# Nanobody design against the response regulator DivK

The binder covers a patch of helix and loop on DivK, a polar-differentiation response regulator from Bacteroidota. This surface mixes hydrophobic side chains with charged and polar ones, and the binder is a 122-residue nanobody.

Target sequence: MEYNWSEKNILIAEDVDVNYRFLEKILQDTGANILRVMDGKEAVDFCKKHDEVDLVLMDIQMPGMDGFEASKAIKSIRHDLPIIAQTAHAIEGGREKGLESGCDEYIVKPININKMYATIDKYFSPVA

Starting nanobody: QVQLAESGGGLVQAGGSLRLSCAASGRTFRIYGEGWFRQAPGKERDFVAGIIVDDGDTYYADSVKGRFTITRDNYKNTLYLQMDSLKPEDTAVYYCKGMAIDPKRKTISDVWGQGTLVTVSS

In silico complex, binder last:
Amino acid sequence: MEYNWSEKNILIAEDVDVNYRFLEKILQDTGANILRVMDGKEAVDFCKKHDEVDLVLMDIQMPGMDGFEASKAIKSIRHDLPIIAQTAHAIEGGREKGLESGCDEYIVKPININKMYATIDKYFSPVA
Amino acid sequence: QVQLAESGGGLVQAGGSLRLSCAASGRTFRIYGEGWFRQAPGKERDFVAGIIVDDGDTYYADSVKGRFTITRDNYKNTLYLQMDSLKPEDTAVYYCKGMAIDPKRKTISDVWGQGTLVTVSS
Repeated sequence: MEYNWSEKNILIAEDVDVNYRFLEKILQDTGANILRVMDGKEAVDFCKKHDEVDLVLMDIQMPGMDGFEASKAIKSIRHDLPIIAQTAHAIEGGREKGLESGCDEYIVKPININKMYATIDKYFSPVA
Repeated sequence: QVQLAESGGGLVQAGGSLRLSCAASGRTFRIYGEGWFRQAPGKERDFVAGIIVDDGDTYYADSVKGRFTITRDNYKNTLYLQMDSLKPEDTAVYYCKGMAIDPKRKTISDVWGQGTLVTVSS
């Protein structure tokens, strides 16, 4: 299924350039506008200054500010902003513990590209 | 299944050079990008350098810019890291990492090598 997100702004919090380039590449076909920050603090600061962000992809494994702490801080400013966490492994306590931090969804690596698209689209297409 | 094997580590004097290799083998996956990471004792694993296979774009951590060079031989499926002007703070276990695409499952996964030790003496 082809997605059209040309009016959407996706913020990607990712500190490793090769990982970012992959995400940018797989999202290019949707028409989404891609924005990047390189740590959790920058993600919080960006969301404070830019109300046009429609969704955040948050790499939990970034150094510095914990991605869960950043997600919670962003939600305190932008309650309705969807935040999708990317993680290398399932977290003890699972999805419920991550959701307490303000993340709306998890994508566990290895990333299934079609599932990632479908997960994002849930927040861009409120009624199918 | 892609497997990565590092080689070329060792002991070297400060100011010296080493070249690390990372050979990729296994059944056919497409490798989107590769990189080098390092972990000093008691520290987190840090990014060193990365390369996008198709376009050859390279990336470097600020701490190694101008001293390290990442290259890839796409025919041999081998990644290299040329390390010049080595410093004691470059002492670490160096890991190569590949981003492998499974086109049938439409998944991308990280594949890591076993690591090779680089020790830089003062």

All structures and binding changes here are computed, and none is measured in the lab. Numbering is sequential along each chain and follows no antibody scheme. Residues belong to the nanobody unless marked as the target's. Each candidate is made from the running best, initially the starting nanobody, and compared with it.

## 1. G33W+D57E+T107E+S109G

G33 in CDR1 grazes target V18, and D57 in CDR2 forms a salt bridge with target R21. In CDR3, T107 rests on target I111 and N112, and S109 on target P110. The predicted effect is strongly negative. No reliable pose emerges, so the cause cannot be traced to one mutation.

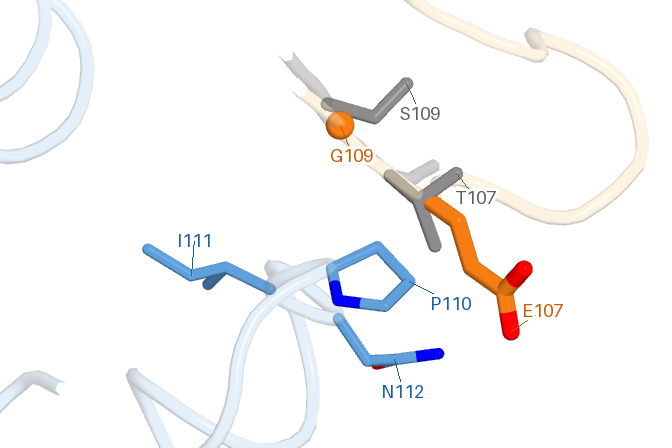
T107E and S109G beside target P110, I111 and N112, with old side chains gray, new ones orange and target residues blue. Each close-up shows one of several predicted models, with close polar atoms joined by dashes; the text counts only contacts that most of the models share.

## 2. I52V+Y59R

In CDR2, I52 lies against target V18 and R21, while Y59 contacts target D17 and R21 and hydrogen-bonds to the latter. The pair has a large negative predicted effect, with no trustworthy pose. An arginine at 59 might repel target R21, though the mutations are not separated here.

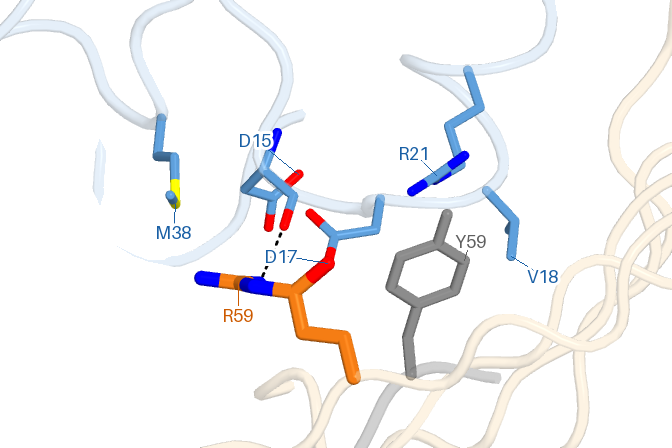
Y59R near target D17, V18 and R21.

## 3. S109K

S109 sits against target P110. Even for this single mutation, the predicted effect is strongly negative. The complex cannot be modelled confidently, but a long, positive side chain plausibly fits poorly beside the proline and its neighbor, target K109.

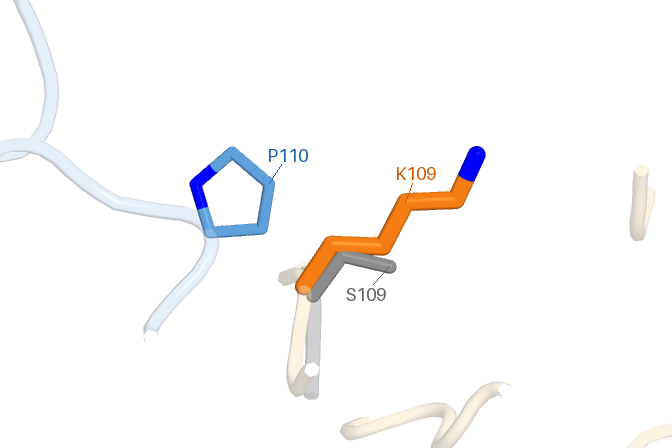
S109K next to target P110.

## 4. Y32E+E34N+D55E+K106L

Y32 in CDR1 covers target R21, F22 and K25 and hydrogen-bonds to that arginine's backbone. E34 skims target V18, D55 pairs with the charge of target R21, and K106 shares a backbone hydrogen bond with target I113. Together they give a sharply negative predicted effect and no dependable pose. Losing the ring at 32 is one possible cause.

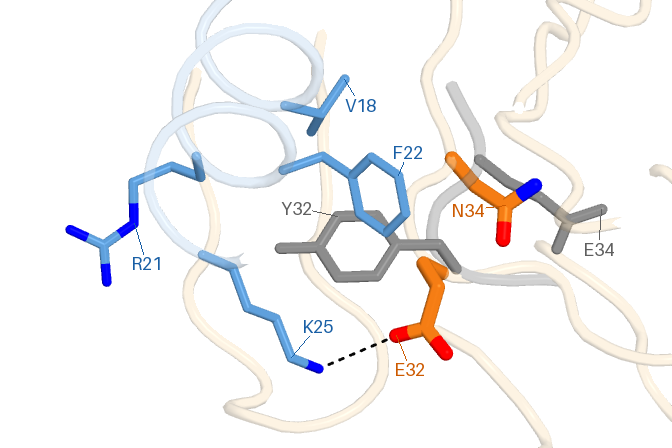
Y32E and E34N with target V18, R21, F22 and K25.

## 5. I51L+R105H+K106Q+I108E

I51 and R105 lightly touch target V18 and N112, respectively. K106 and I108 bond backbone to backbone with target I113 and I111, and I108 also leans on target F22. The predicted effect is strongly negative, leaving the pose uncertain. Placing glutamate against a hydrophobic ring may contribute.

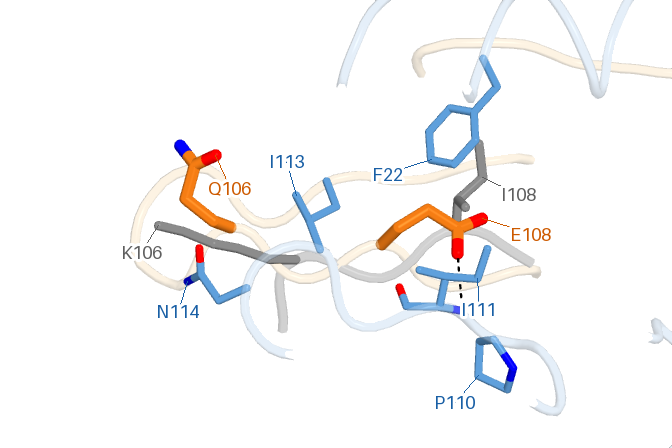
I108E and K106Q near target F22, I111 and I113.

## 6. M99W

M99 in CDR3 nestles against target V18, N19 and F22. The predicted effect is positive, and this candidate becomes the running best. W99 contacts target V16, V18 and N19 and hydrogen-bonds to N19, while K97 loses its own bond to that residue. Tryptophan probably suits this spot because it combines a broad hydrophobic face with a hydrogen-bond donor.

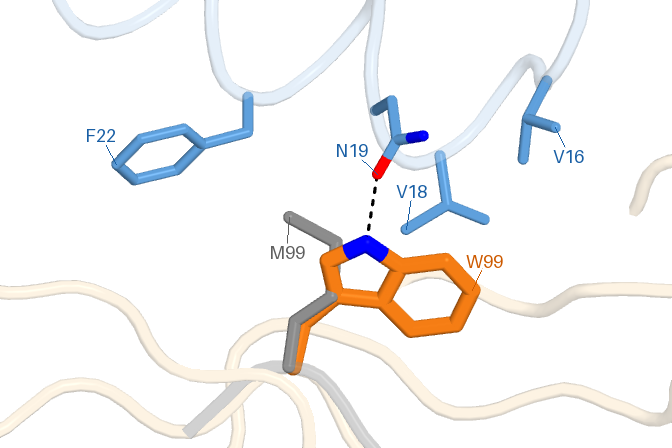
M99W among target V16, V18, N19 and F22.

## 7. I52V+I108A

I52 touches target V18 and R21. I108 rests on target F22 and I111, with a backbone bond to the latter. Shortening both has a positive predicted effect, and both are carried forward.

V52 retains contact with target R21. A108 keeps the backbone bond and meets target F22, I26 and I113, while K97 regains its bond to target N19. A smaller residue may let CDR3 settle closer, although neither mutation is tested alone.

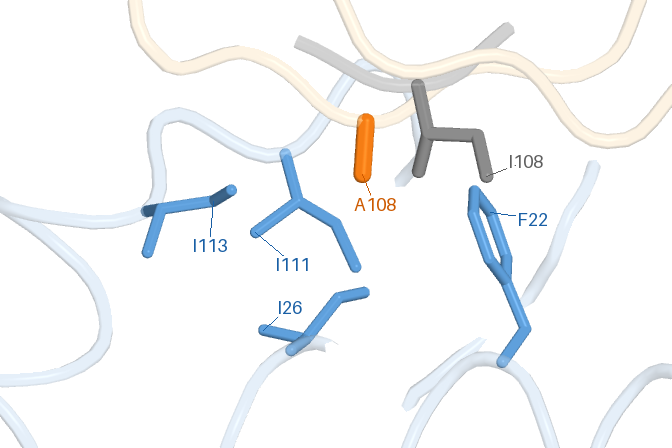
I108A with target F22, I26, I111 and I113.

## 8. Y32F

Y32 spans target R21, F22 and K25, with a hydrogen bond to the arginine's backbone. The predicted effect is neutral, so the running best stands. F32 loses the bond but keeps all three neighbors, suggesting that the ring matters more than the hydroxyl.

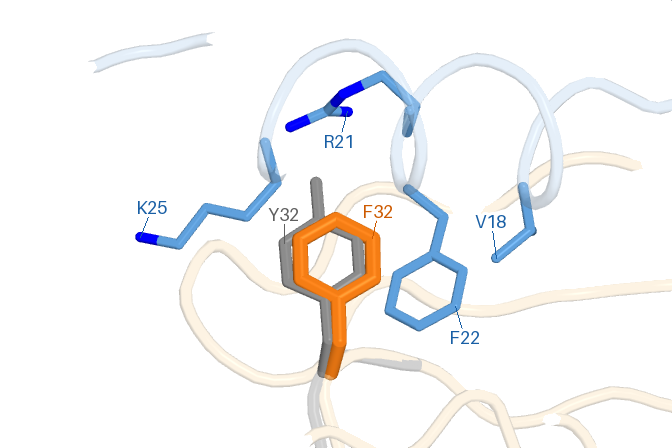
Y32F beside target R21, F22 and K25.

## 9. T107I

T107 now only brushes target I111, N112 and I113. The mutation has essentially no predicted effect and is not kept. I107 rests against target N112, a polar residue that probably offers little reward for added hydrophobic contact.

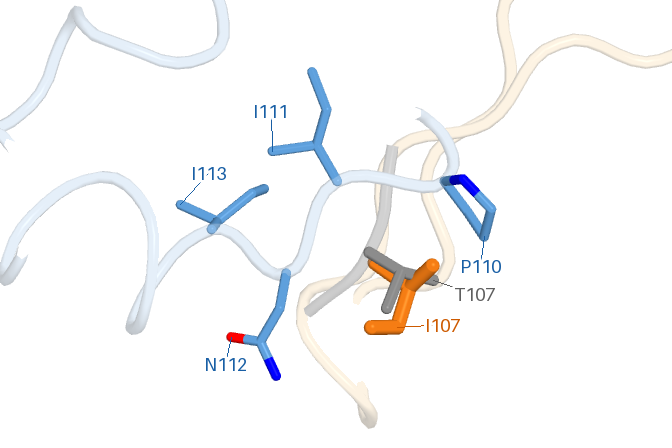
T107I alongside target I111, N112 and I113.

## 10. Y32R+Y59R+W99I+S109R

Y32 covers target R21, F22 and K25, and S109 meets target P110. Y59 contacts target D17 and V18 and bonds to target R21, while W99 contacts target V18, N19 and F22 and bonds to N19. The predicted effect is heavily negative, with no credible pose. Removing three aromatic side chains and adding three positive charges near the target's basic residues could both be responsible.

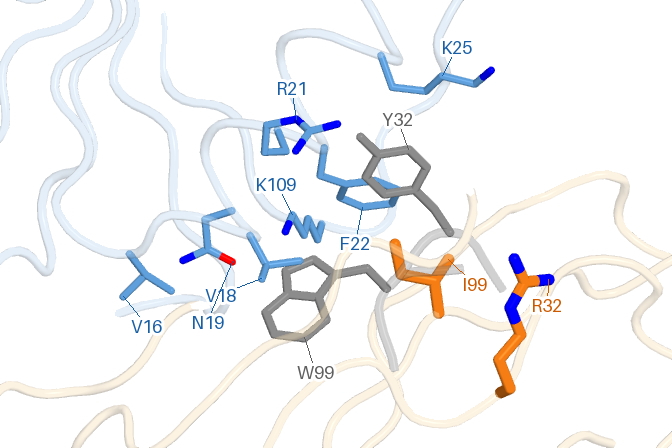
Y32R and W99I, laid onto the earlier design's pose, near target V18, N19, R21, F22 and K25.

## 11. Y59L+W99L

Y59 and W99 both flank target V18, and they hydrogen-bond to target R21 and N19, respectively. A large negative predicted effect follows, and the pose is unreliable. Leucine side chains cannot make either bond, which may explain the loss.

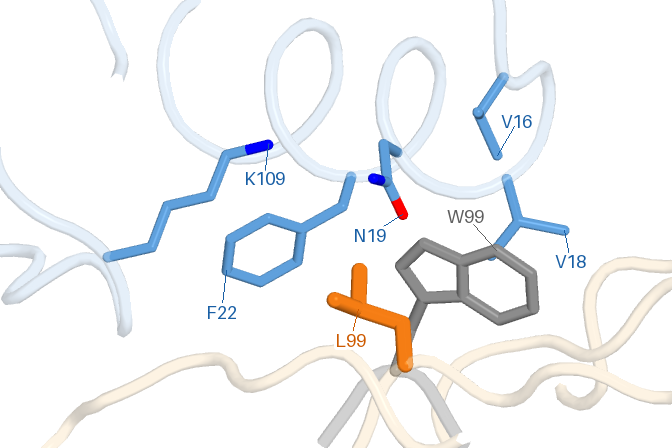
W99L near target V16, V18, N19 and F22.

## 12. Y32F+D55Q+A100V+T107I

Y32 lies across target R21, F22 and K25, and D55 forms a salt bridge with target R21. A100 grazes target F22, as T107 does target I111, N112 and I113. The predicted effect is positive, and all four mutations enter the running best.

F32 keeps the ring contacts and I107 rests on target N112, but Q55 gives up the salt bridge and V100 remains peripheral. Elsewhere, Y59, I101 and K106 gain packing with target R21, K25 and N114, respectively. Since Y32F and T107I are each neutral alone, the gain presumably involves the other mutations or the combination. The contacts do not settle which.

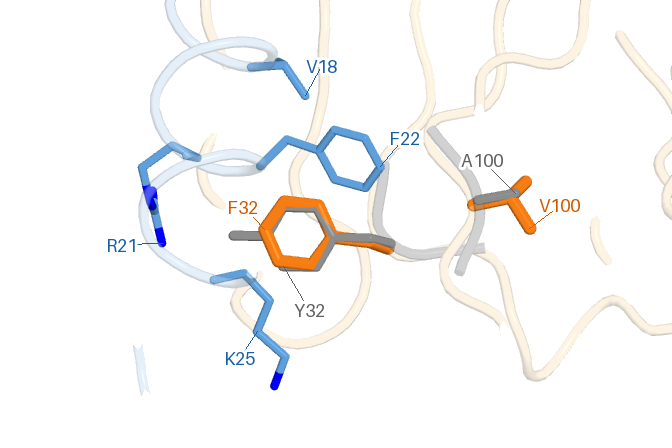
Y32F and A100V with target R21, F22 and K25.

## 13. F32Y+I51K+S109Q+D110T

F32 covers target R21, F22 and K25, I51 skims target V18, and S109 meets target P110. D110 in CDR3 forms a salt bridge with target K109. Here the predicted effect is negative.

Y32 restores its bond to the backbone of target R21, and K51 and Q109 keep their predecessors' contacts. T110 loses the salt bridge, I101 leaves target K25, and R30 approaches that lysine's like charge. The missing bridge is a plausible cause, though it is not isolated.

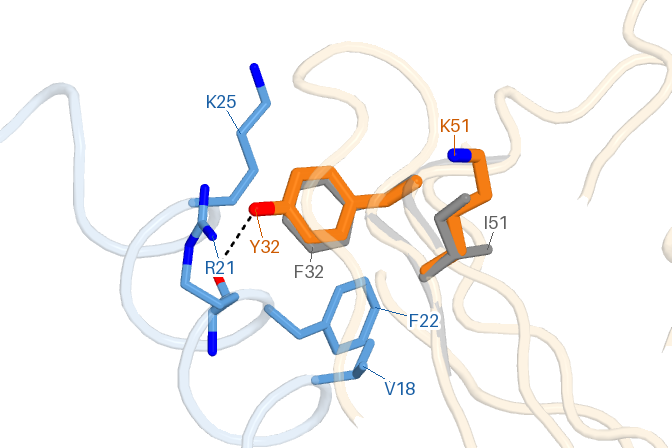
F32Y and I51K near target V18, R21, F22 and K25.

## 14. G33Q+Y59L

G33 has marginal contact with target V18. Y59 lies on target D17, V18 and R21 and hydrogen-bonds to the arginine. The predicted effect proves strongly negative. Q33 gains a bond to the backbone of target V18, but L59 no longer reaches target R21, and F32 and V52 also stop packing against it. The weakened hold on this arginine likely outweighs the new bond.

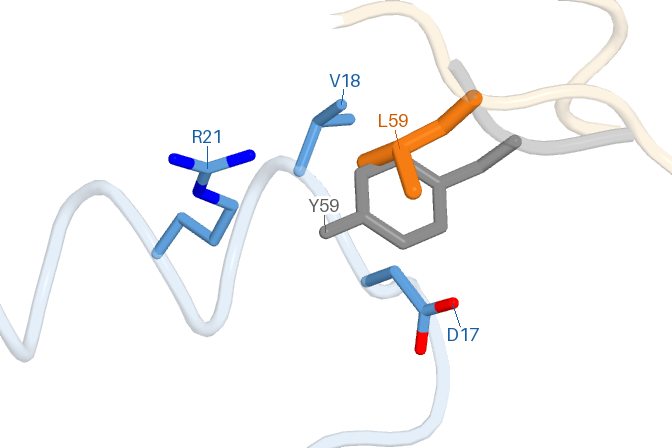
Y59L beside target D17, V18 and R21.

## 15. W99L

W99 contacts target V18 and F22 and hydrogen-bonds to target N19. With leucine, the predicted effect is negative. L99 keeps both hydrophobic contacts, yet neither it nor K97 bonds to target N19. Hydrophobic packing alone seems insufficient to match tryptophan here.

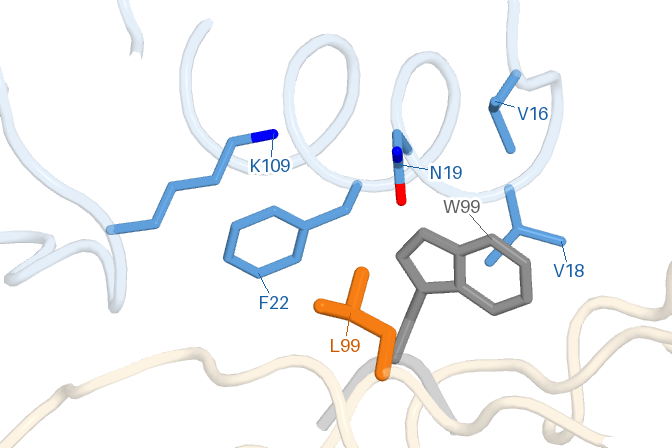
W99L among target V18, N19 and F22.

## 16. Y59N+I101S+A108W+D110W

Y59 engages target D17, V18 and R21, and I101 in CDR3 touches target F22 and K25. A108 tucks against target F22, I26 and I113, and D110 pairs with target K109. The predicted effect is severely negative, and no convincing pose remains. Crowding at 108 and the loss of polar bonds at 59 and 110 are all possible causes.

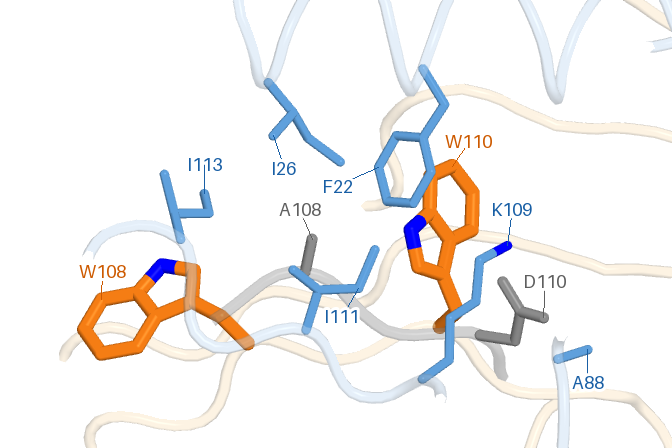
A108W and D110W, laid onto the earlier design's pose, near target F22, I26, K109 and I113.

## 17. F32L

F32 stretches over target R21, F22 and K25. This mutation's predicted effect is negative. L32 keeps target F22 and K25 but loses target R21, while Y59's packing on that arginine and K97's bond to target N19 also disappear. A flat ring probably spans this helix better than a branched chain does.

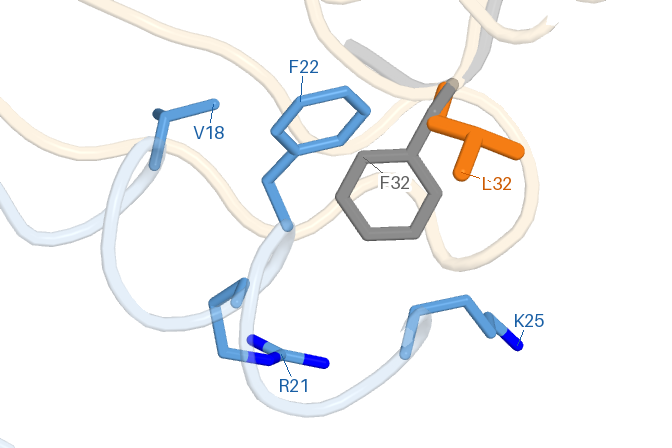
F32L with target R21, F22 and K25.

## The overall best design

Candidate 12 is the overall best, carrying Y32F+I52V+D55Q+M99W+A100V+T107I+I108A. Its predicted binding is far better than the starting nanobody's, and its interface is modelled with confidence.

Final nanobody: QVQLAESGGGLVQAGGSLRLSCAASGRTFRIFGEGWFRQAPGKERDFVAGIVVDQGDTYYADSVKGRFTITRDNYKNTLYLQMDSLKPEDTAVYYCKGWVIDPKRKIASDVWGQGTLVTVSS

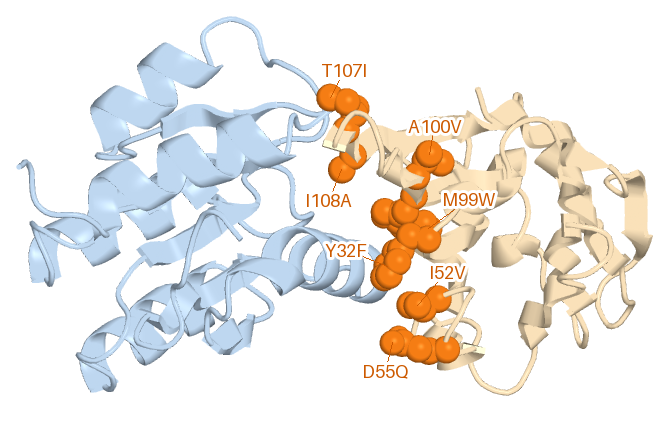
The final complex, with the target pale blue, the binder pale orange and side chains that differ from the start as orange spheres.

## What the predictions favor

On the helix carrying target V18, N19, R21 and F22, the predictions favor aromatic side chains. Position 32 takes phenylalanine or tyrosine, and 99 does best with tryptophan, which also bonds to target N19. Tyrosine at 59 and aspartate at 57 hold target R21, whereas the salt bridge from 55 appears dispensable. Every candidate replacing Y59 fares much worse, although each carries other mutations too.

Along the target stretch from K109 to I113, the favored design keeps backbone hydrogen bonds from 106 and 108, small side chains at 108 and 109, and aspartate at 110 opposite target K109. The clearest things to avoid are lysine at 109 and leucine at 32 or 99. Combined mutations also argue, less directly, against added positive charge near target R21 and against bulk or charge at 108.